The target is a PemK/MazF family toxin from a type II toxin-antitoxin system of Spirochaetales. Its site combines strands, helices and loops, with charged residues set among hydrophobic ones, and the binder is a 125-residue nanobody. All structures and outcomes here are computed rather than measured, so every effect on binding is a prediction.

Target sequence: MPKKQTFLSDAEKTPSGAKKRHLRIIITDPDNDQNQVIVSVTTLRYPSQDKSCVLLPGEHPFIKEKSIVDFKRTTVMSYIQIFNGIQKGLLIRKEDISDELLKRIQKAATKSKYISDEIKSMFVYF

Starting nanobody: QVQLQESGGGLVQAGGSLRLSCAASGHTFMIGRMGWFRQAPGKEREFVGAISTLRSRTSYADSVKDRFTISRDNAKNTVYLEMNNLKPEDTAVYYCAAAGAYYGGRYGPEYFDYWGQGTQVTVSS

A model of the two together, with the target as the first chain:
């Protein structure tokens, strides 16, 4: 999938245990195994949250409140996972982010202590 | 949307071996990582080990390193925990867990989205 593309992850909880959907952002090109680094956006609510990359309302249509990139939830997904997730309606495509926002996220990700060296090795595919 | 089923628990003498299995079903293409936790009576659930389904990279708690091995069968969506040189302190309910994504280096229970019902392992002295 192209970097800068975004999607919502499926809400898996039953109605009694509602799980909030999060905006996910593809921040690398695919590596040789077709894997890409995905970051997660969450609302800024607690002082303990990592504020190394803050997002403001209006920087993306889905971002309606002051938010952060939650680097603790940085993931790796393959083309097959993303494509099948979209086709089955488990992932919901949203608007792309700007090149400027992508570069801000990539810079913060490079400096984050919450992203493993294994995932950081994929940053050559920025 | 993912279900996990453990099997293979039981009673074993100290120094013995046991192999646990965890079969995943449902939307298994969404699983990026599977792992094992354990909980002894009166204790918090603790991480045992995990394997990334994307790159087959394994990680283990220090207390089980070199005695326990995690492997997977991609065709069957099944992860195994091979436990060797078992000790009485390994006695616990063992839980299979899975995450919808690989959370690089993060192994707290809050980073796993799906859980099995648990299987009892009892190691007698």
């Amino acid at each position: 999938m192209p970097k800068k593309q975004t999607f919502l992850s499926d809400a898996e909880k039953t109605p009694s245990g509602a799980k909030k959907r999060h905006l996910r952002i593809i921040i690398t090109d695919p590596d040789n195994d077709q894997n890409q680094v995905i970051v997660s956006v969450t609302t800024l609510r607690y002082p303990s949250q990592d504020k190394s990359c803050v997002l403001l309302p209006g920087e993306h249509p889905f971002i309606k409140e002051k938010s952060i990139v939650d680097f603790k939830r940085t993931t790796v997904m393959s083309y097959i996972q993303i494509f099948n997730g979209i086709q089955k309606g488990l992932l919901i495509r949203k608007e792309d982010i700007s090149d400027e926002l992508l570069k801000r996220i990539q810079k913060a990700a490079t400096k984050s202590k919450y992203i493993s060296d294994e995932i950081k090795s994929m940053f050559v595919y920025f | 949307q993912v279900q996990l089923q453990e099997s293979g628990g039981g009673l074993v003498q100290a120094g013995g071996s046991l192999r646990l299995s965890c079969a995943a079903s449902g939307h298994t293409f969404m699983i990026g990582r599977m792992g094992w936790f354990r909980q002894a009576p009166g204790k918090e659930r603790e991480f045992v080990g995990a394997i990334s389904t994307l790159r087959s990279r394994t990680s283990y708690a220090d207390s089980v390193k070199d005695r326990f091995t995690i492997s997977r069968d991609n065709a069957k969506n099944t992860v195994y925990l091979e436990m060797n040189n078992l000790k009485p302190e390994d006695t616990a309910v063992y839980y299979c867990a899975a995450a919808g994504a690989y959370y690089g280096g993060r192994y707290g229970p809050e980073y796993f989205d799906y859980w099995g019902q648990g299987t009892q392992v009892t190691v007698s002295s």

Numbering runs sequentially along each chain, without an antibody scheme. At the start, the binder's CDR1 lies against target Q81, N84, K88 and L90. CDR2 touches target V76 and forms salt bridges with D31 and E118, while CDR3 reaches target E12, R73, T75, E118 and I119. Each mutant is made from and compared with the baseline, the best design up to that point.

Is a colleague right to expect that the Y103R mutant binds more poorly than the starting design?

Prediction: No, it binds more strongly. In CDR3, Y103 packs against target R73. The arginine instead lies along target E12, forms a salt bridge with it, and hydrogen bonds through its backbone to target T75. These gains plausibly outweigh the nearby positive charges of target R24 and R73. The pose also shifts: binder A101 meets target M77 and binder Y102 meets target S9 and D10, while binder R55 loses its salt bridge to target D31. Y103R enters the baseline.

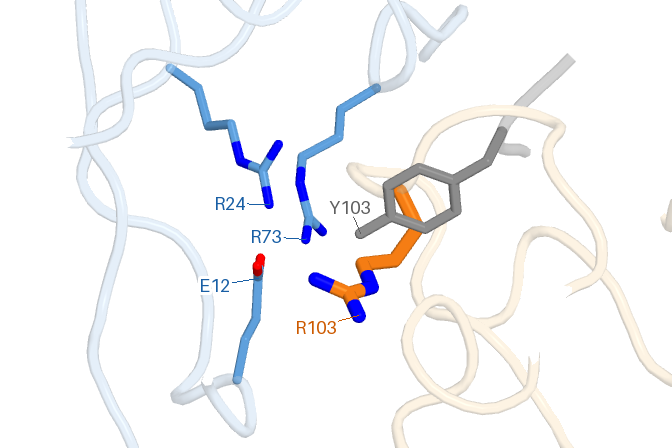
Y103R beside target E12, R24 and R73, with the old binder laid onto the new pose, the old side chain gray, the new one orange and target residues blue. Dashes in these pictures mark polar contacts in a single prediction; the text goes by what most predictions agree on, which may be fewer bonds.

Would Y102K together with Y111L leave predicted binding unaffected?

Prediction: No, binding drops sharply, and the pair is discarded. Both sites are in CDR3, where Y102 rests against target S9, D10, E12 and R24, and Y111 against target R73. The mutant has no reliable pose from which to read new contacts. Losing either ring could be costly, and lysine may be repelled by target R24, but the two substitutions cannot be separated.

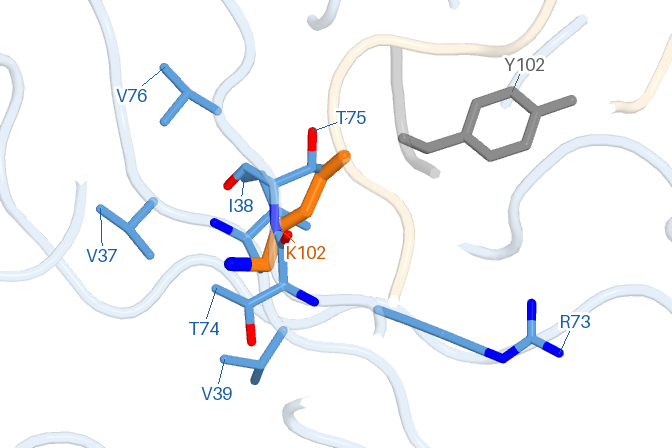
Y102K laid onto the baseline pose, near target I38, R73, T75 and V76.

What impact does A101P have on modeled binding strength?

Prediction: Binding strength decreases greatly, so alanine stays. In CDR3, A101 touches target M77 and hydrogen bonds through its backbone to target T75. Proline has no amide hydrogen to donate and restricts the backbone, either of which could disturb this close approach. The model cannot place the mutant with confidence, so that remains an inference.

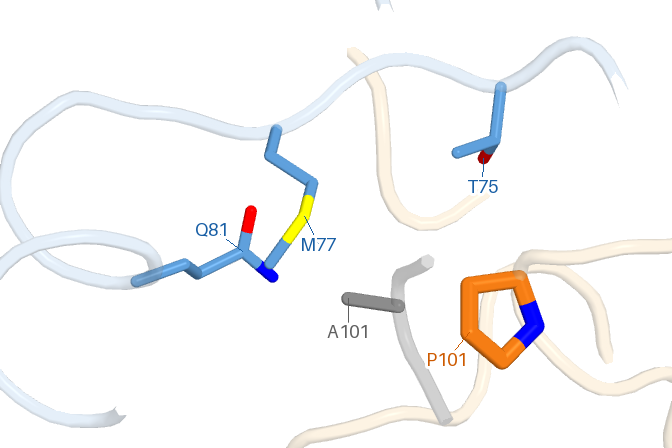
A101P with target T75, M77 and Q81.

In predicted binding, is F29M with R106Y an improvement or a regression?

Prediction: A regression, and neither is kept. In CDR1, F29 packs against target N84 and K88 and makes a backbone hydrogen bond to Q81. In CDR3, R106 lies against target K72. Methionine trades a ring for a flexible chain, and tyrosine removes a positive charge, but with the new pose uncertain, neither can be singled out.

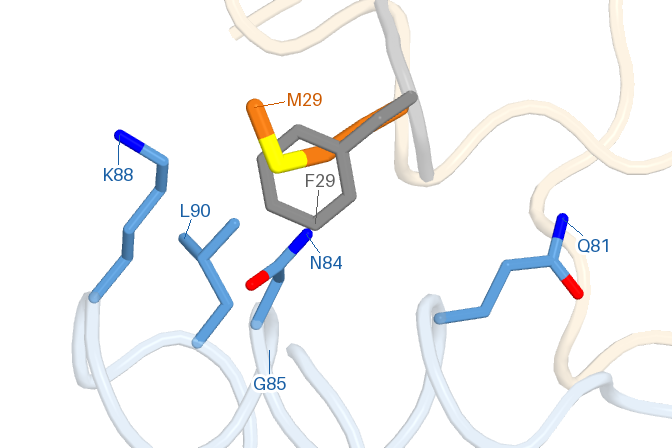
F29M with target Q81, N84, K88 and L90.

A colleague expects F29N to bind more poorly than the baseline. Do you agree?

Prediction: Yes, it binds far more poorly and is rejected. Asparagine puts a short polar amide where the ring meets target N84 and K88. It could in principle keep the backbone bond to target Q81, yet no dependable pose emerges. The contacts cannot say whether the cost comes from losing phenylalanine or from introducing asparagine.

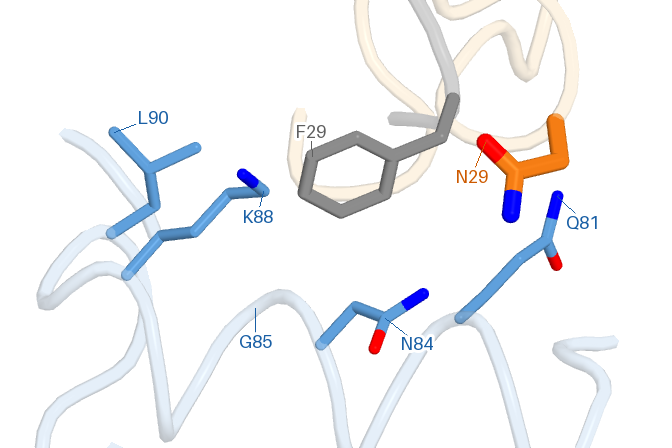
F29N with target Q81, N84, K88 and L90.

Is it true that G104Y would leave modeled binding unchanged?

Prediction: No, binding drops, and glycine remains. In CDR3, G104 forms a backbone-to-backbone hydrogen bond with target R73. Such a close approach may leave little room for a side chain, or need a conformation that glycine adopts most easily. The mutant's placement is too uncertain to tell.

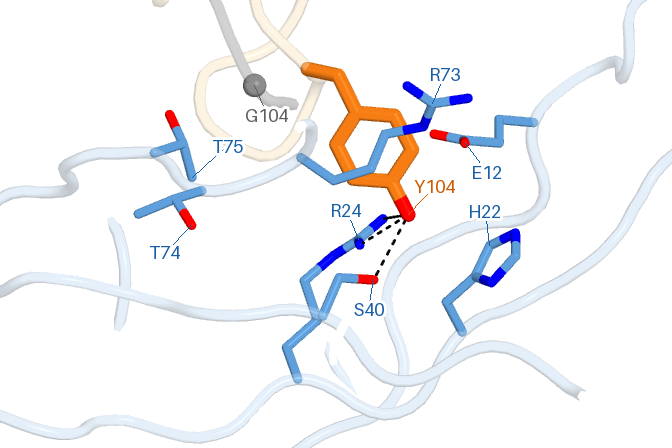
G104Y with target E12, R24, R73 and T75.

Identify the predicted impact of M30N with Y102R.

Prediction: Binding strength decreases steeply, and the baseline stands. In CDR1, M30 packs against target L91, a hydrophobic partner poorly suited to asparagine. Arginine at binder position 102 replaces a ring with a positive charge near target R24, as lysine does. Both are plausible liabilities, though there is no trustworthy pose to confirm either.

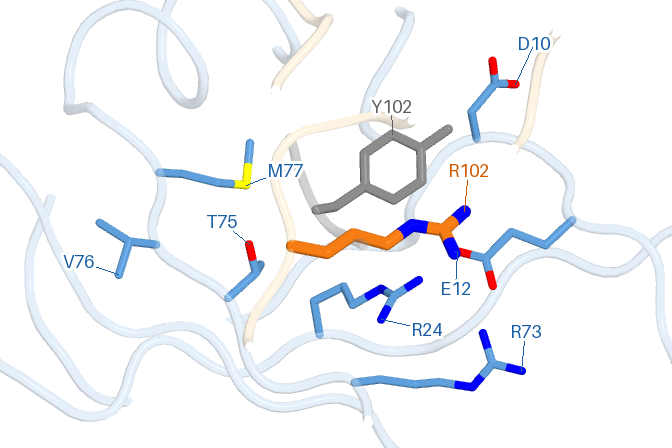
Y102R laid onto the baseline pose, near target D10, E12, R24 and R73.

Does G104Q with D113E improve on the baseline in the model, or fall behind it?

Prediction: It is a large regression and is set aside. In CDR3, D113 only grazes target E12, and glutamate lengthens it while keeping the like charge. Glutamine adds a side chain where G104 meets the backbone of target R73. The pose is unresolved, and although the loss echoes G104Y, D113E may contribute.

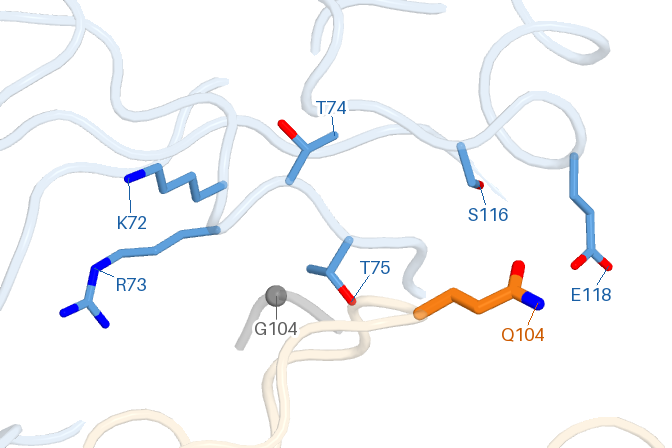
G104Q laid onto the baseline pose, near target K72, R73, T74 and T75.

My colleague thinks I31V with R103Q would weaken predicted binding. What is your opinion?

Prediction: Your colleague is right, by a wide margin, and both are dropped. In CDR1, I31 makes only glancing contact with target Q81, and valine shortens it by one carbon. Glutamine cannot reproduce the salt bridge from binder R103 to target E12. That makes R103Q the likelier cause, but it is not isolated, and the mutant finds no convincing pose.

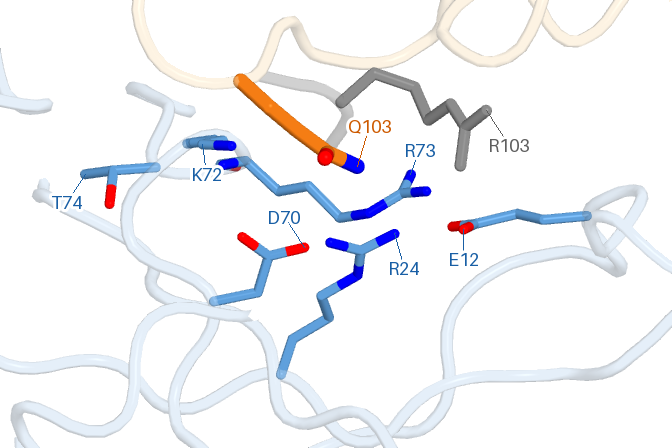
R103Q laid onto the baseline pose, near target E12, R24 and R73.

Would modeled binding be unaffected by I31T with G104E?

Prediction: No, it falls a long way, and the baseline is unchanged. Threonine makes binder position 31 more polar at its light contact with target Q81. Glutamate might seem a good partner for target R73, but G104 engages that residue through the backbone. No clear pose results. Every replacement of G104 so far accompanies a loss, which suggests a need for glycine, although only G104Y stands alone.

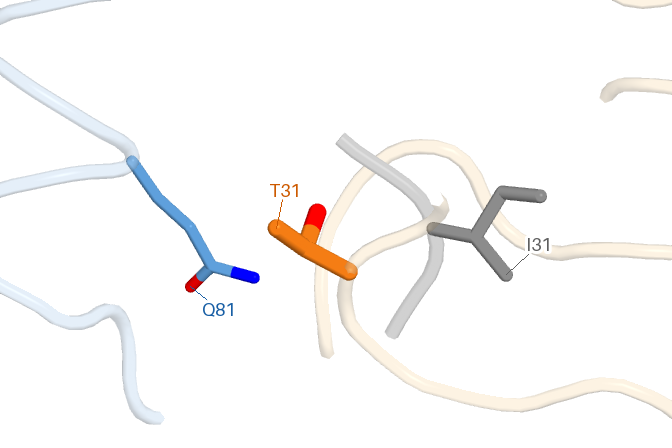
I31T laid onto the baseline pose, near target Q81.

How does L54P with Y102F affect predicted binding strength?

Prediction: Binding strength increases greatly. In CDR2, L54 touches only target V76, whereas proline packs against N35, V76, M77 and S78. At binder position 102, phenylalanine keeps the ring without its hydroxyl. It leaves target D10 and E12, retains S9 and R24, and gains T75 and M77, while its backbone hydrogen bond moves from R24 to R73.

Both residues plausibly fit the partly hydrophobic strand around target V76 and M77 better, though neither can take sole credit. Binder R55 also gains contact with target M122 and a hydrogen bond to the backbone of E118. The improvement comes even though binder R103 loses its salt bridge to target E12 and its bond to T75. Both substitutions join the baseline.

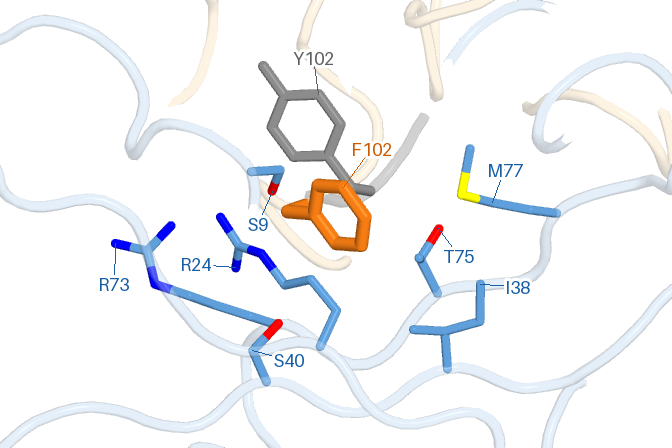
Y102F with target S9, R24, R73, T75 and M77.

Is F29G with G105Y a predicted improvement or regression?

Prediction: An improvement. Glycine at binder position 29 gives up packing against target N84, G85, K88 and L90 but keeps the backbone bond to Q81. In CDR3, G105 scarcely reaches target K72. Tyrosine there packs against target T75 and I119 and hydrogen bonds to T75 and the backbone of V76, so both its ring and its polar character appear useful. This comparison alone cannot divide the credit, and both substitutions are carried forward.

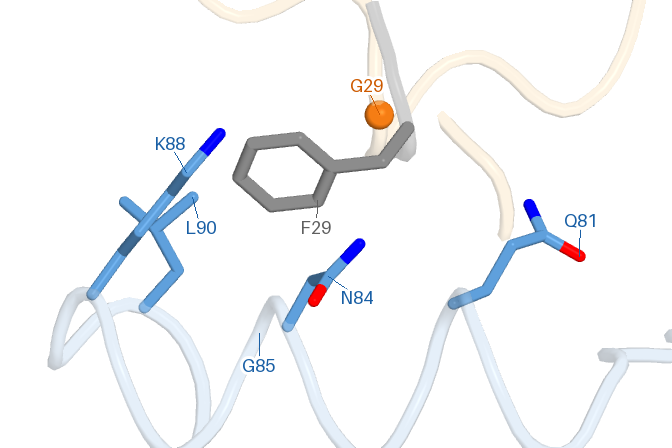
F29G with target Q81, N84, G85, K88 and L90.

A colleague suspects that the reversion G29F would bind more poorly than the baseline. Is that so?

Prediction: Yes, it binds more weakly, so glycine is retained. The ring regains target N84, G85, K88 and L90, and the bond to Q81 persists. Binder P54 and R55 also recover contacts, while binder M30 loses target L90. Contacts alone do not explain the decline, though the ring may compete with M30 for L90. Glycine is thus preferred in this background, and the earlier loss with F29N is hard to blame simply on a missing ring.

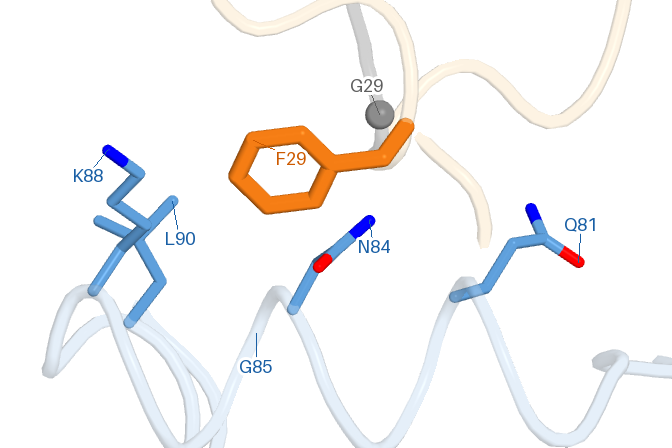
G29F with target Q81, N84, G85, K88 and L90.

Is it true that R55P with D113G would leave predicted binding as it is?

Prediction: No, binding drops heavily, and neither is adopted. In CDR2, R55 packs against target V76 and M122 and forms a salt bridge with E118. Proline still touches V76 and E118 but loses the charge pairing and M122. Binder P54 also loses target V76 and S78, and binder F102 loses target F7. Position 113 remains marginal, with glycine brushing target E12 and K13, so R55P is the likelier, though unproven, cause.

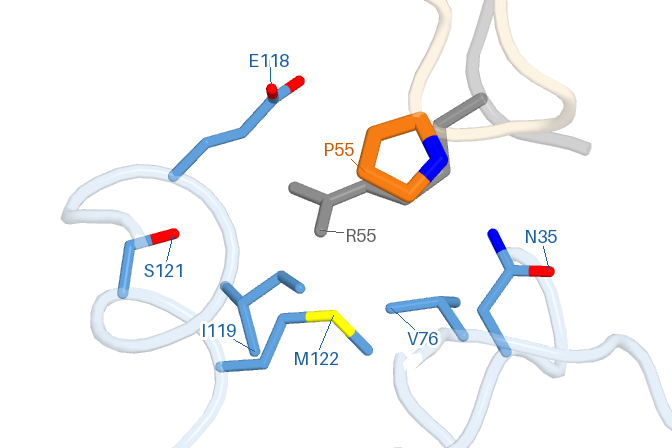
R55P with target V76, E118 and M122.

What is the predicted impact of S52T?

Prediction: Binding strength is essentially unaffected, and serine is kept. Neither residue at this CDR2 position makes lasting contact with the target, which probably explains why the extra methyl group matters so little.

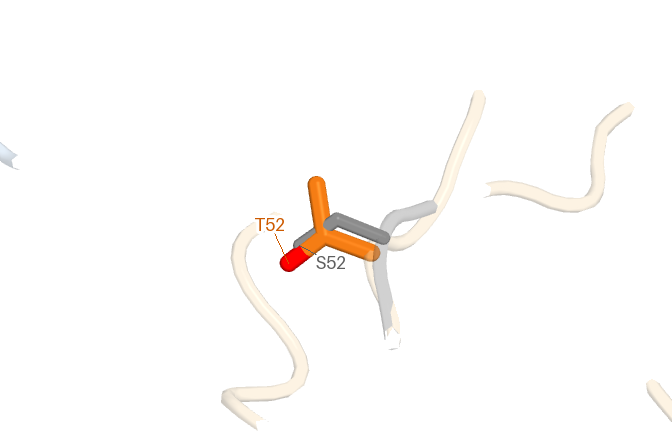
S52T, with no target residue close enough to be drawn.

The best design overall carries F29G, L54P, Y102F, Y103R and G105Y. It is predicted to bind far better than the starting nanobody, with moderate confidence in the modeled interface.

Final nanobody: QVQLQESGGGLVQAGGSLRLSCAASGHTGMIGRMGWFRQAPGKEREFVGAISTPRSRTSYADSVKDRFTISRDNAKNTVYLEMNNLKPEDTAVYYCAAAGAFRGYRYGPEYFDYWGQGTQVTVSS

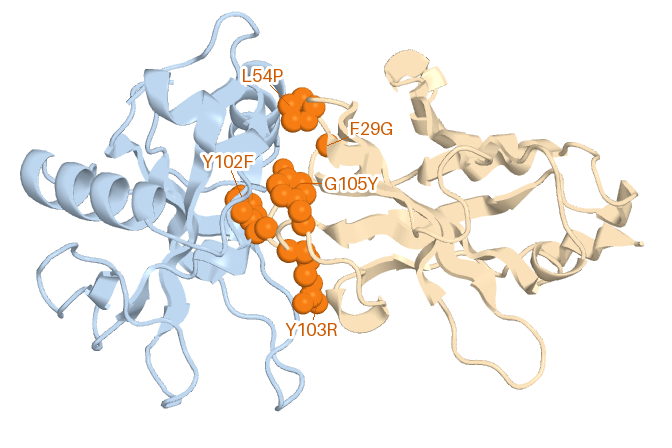
The whole final complex, with the target pale blue, the binder pale orange and side chains that differ from the start as orange spheres.

The predictions favor a binder that covers the target strand from T75 to S78. Binder A101 holds T75 through its backbone, P54 supplies compact nonpolar packing, and aromatic F102 and Y105 extend the coverage to target F7, R24 and I119, with the tyrosine adding hydrogen bonds. Arginines suit the flanking acids: binder R103 pairs with target E12 in the final model, and binder R55 and R57 pair with target E118. In CDR1, the models favor glycine at 29, bonded to target Q81, beside a hydrophobic M30 on target M77, L90 and L91.

They disfavor proline at binder position 101, tyrosine at 104, and asparagine or, in the final background, phenylalanine at 29. Paired substitutions also warn, less directly, against other side chains at 104, a positive charge at 102, and removing the arginine at 55 or 103.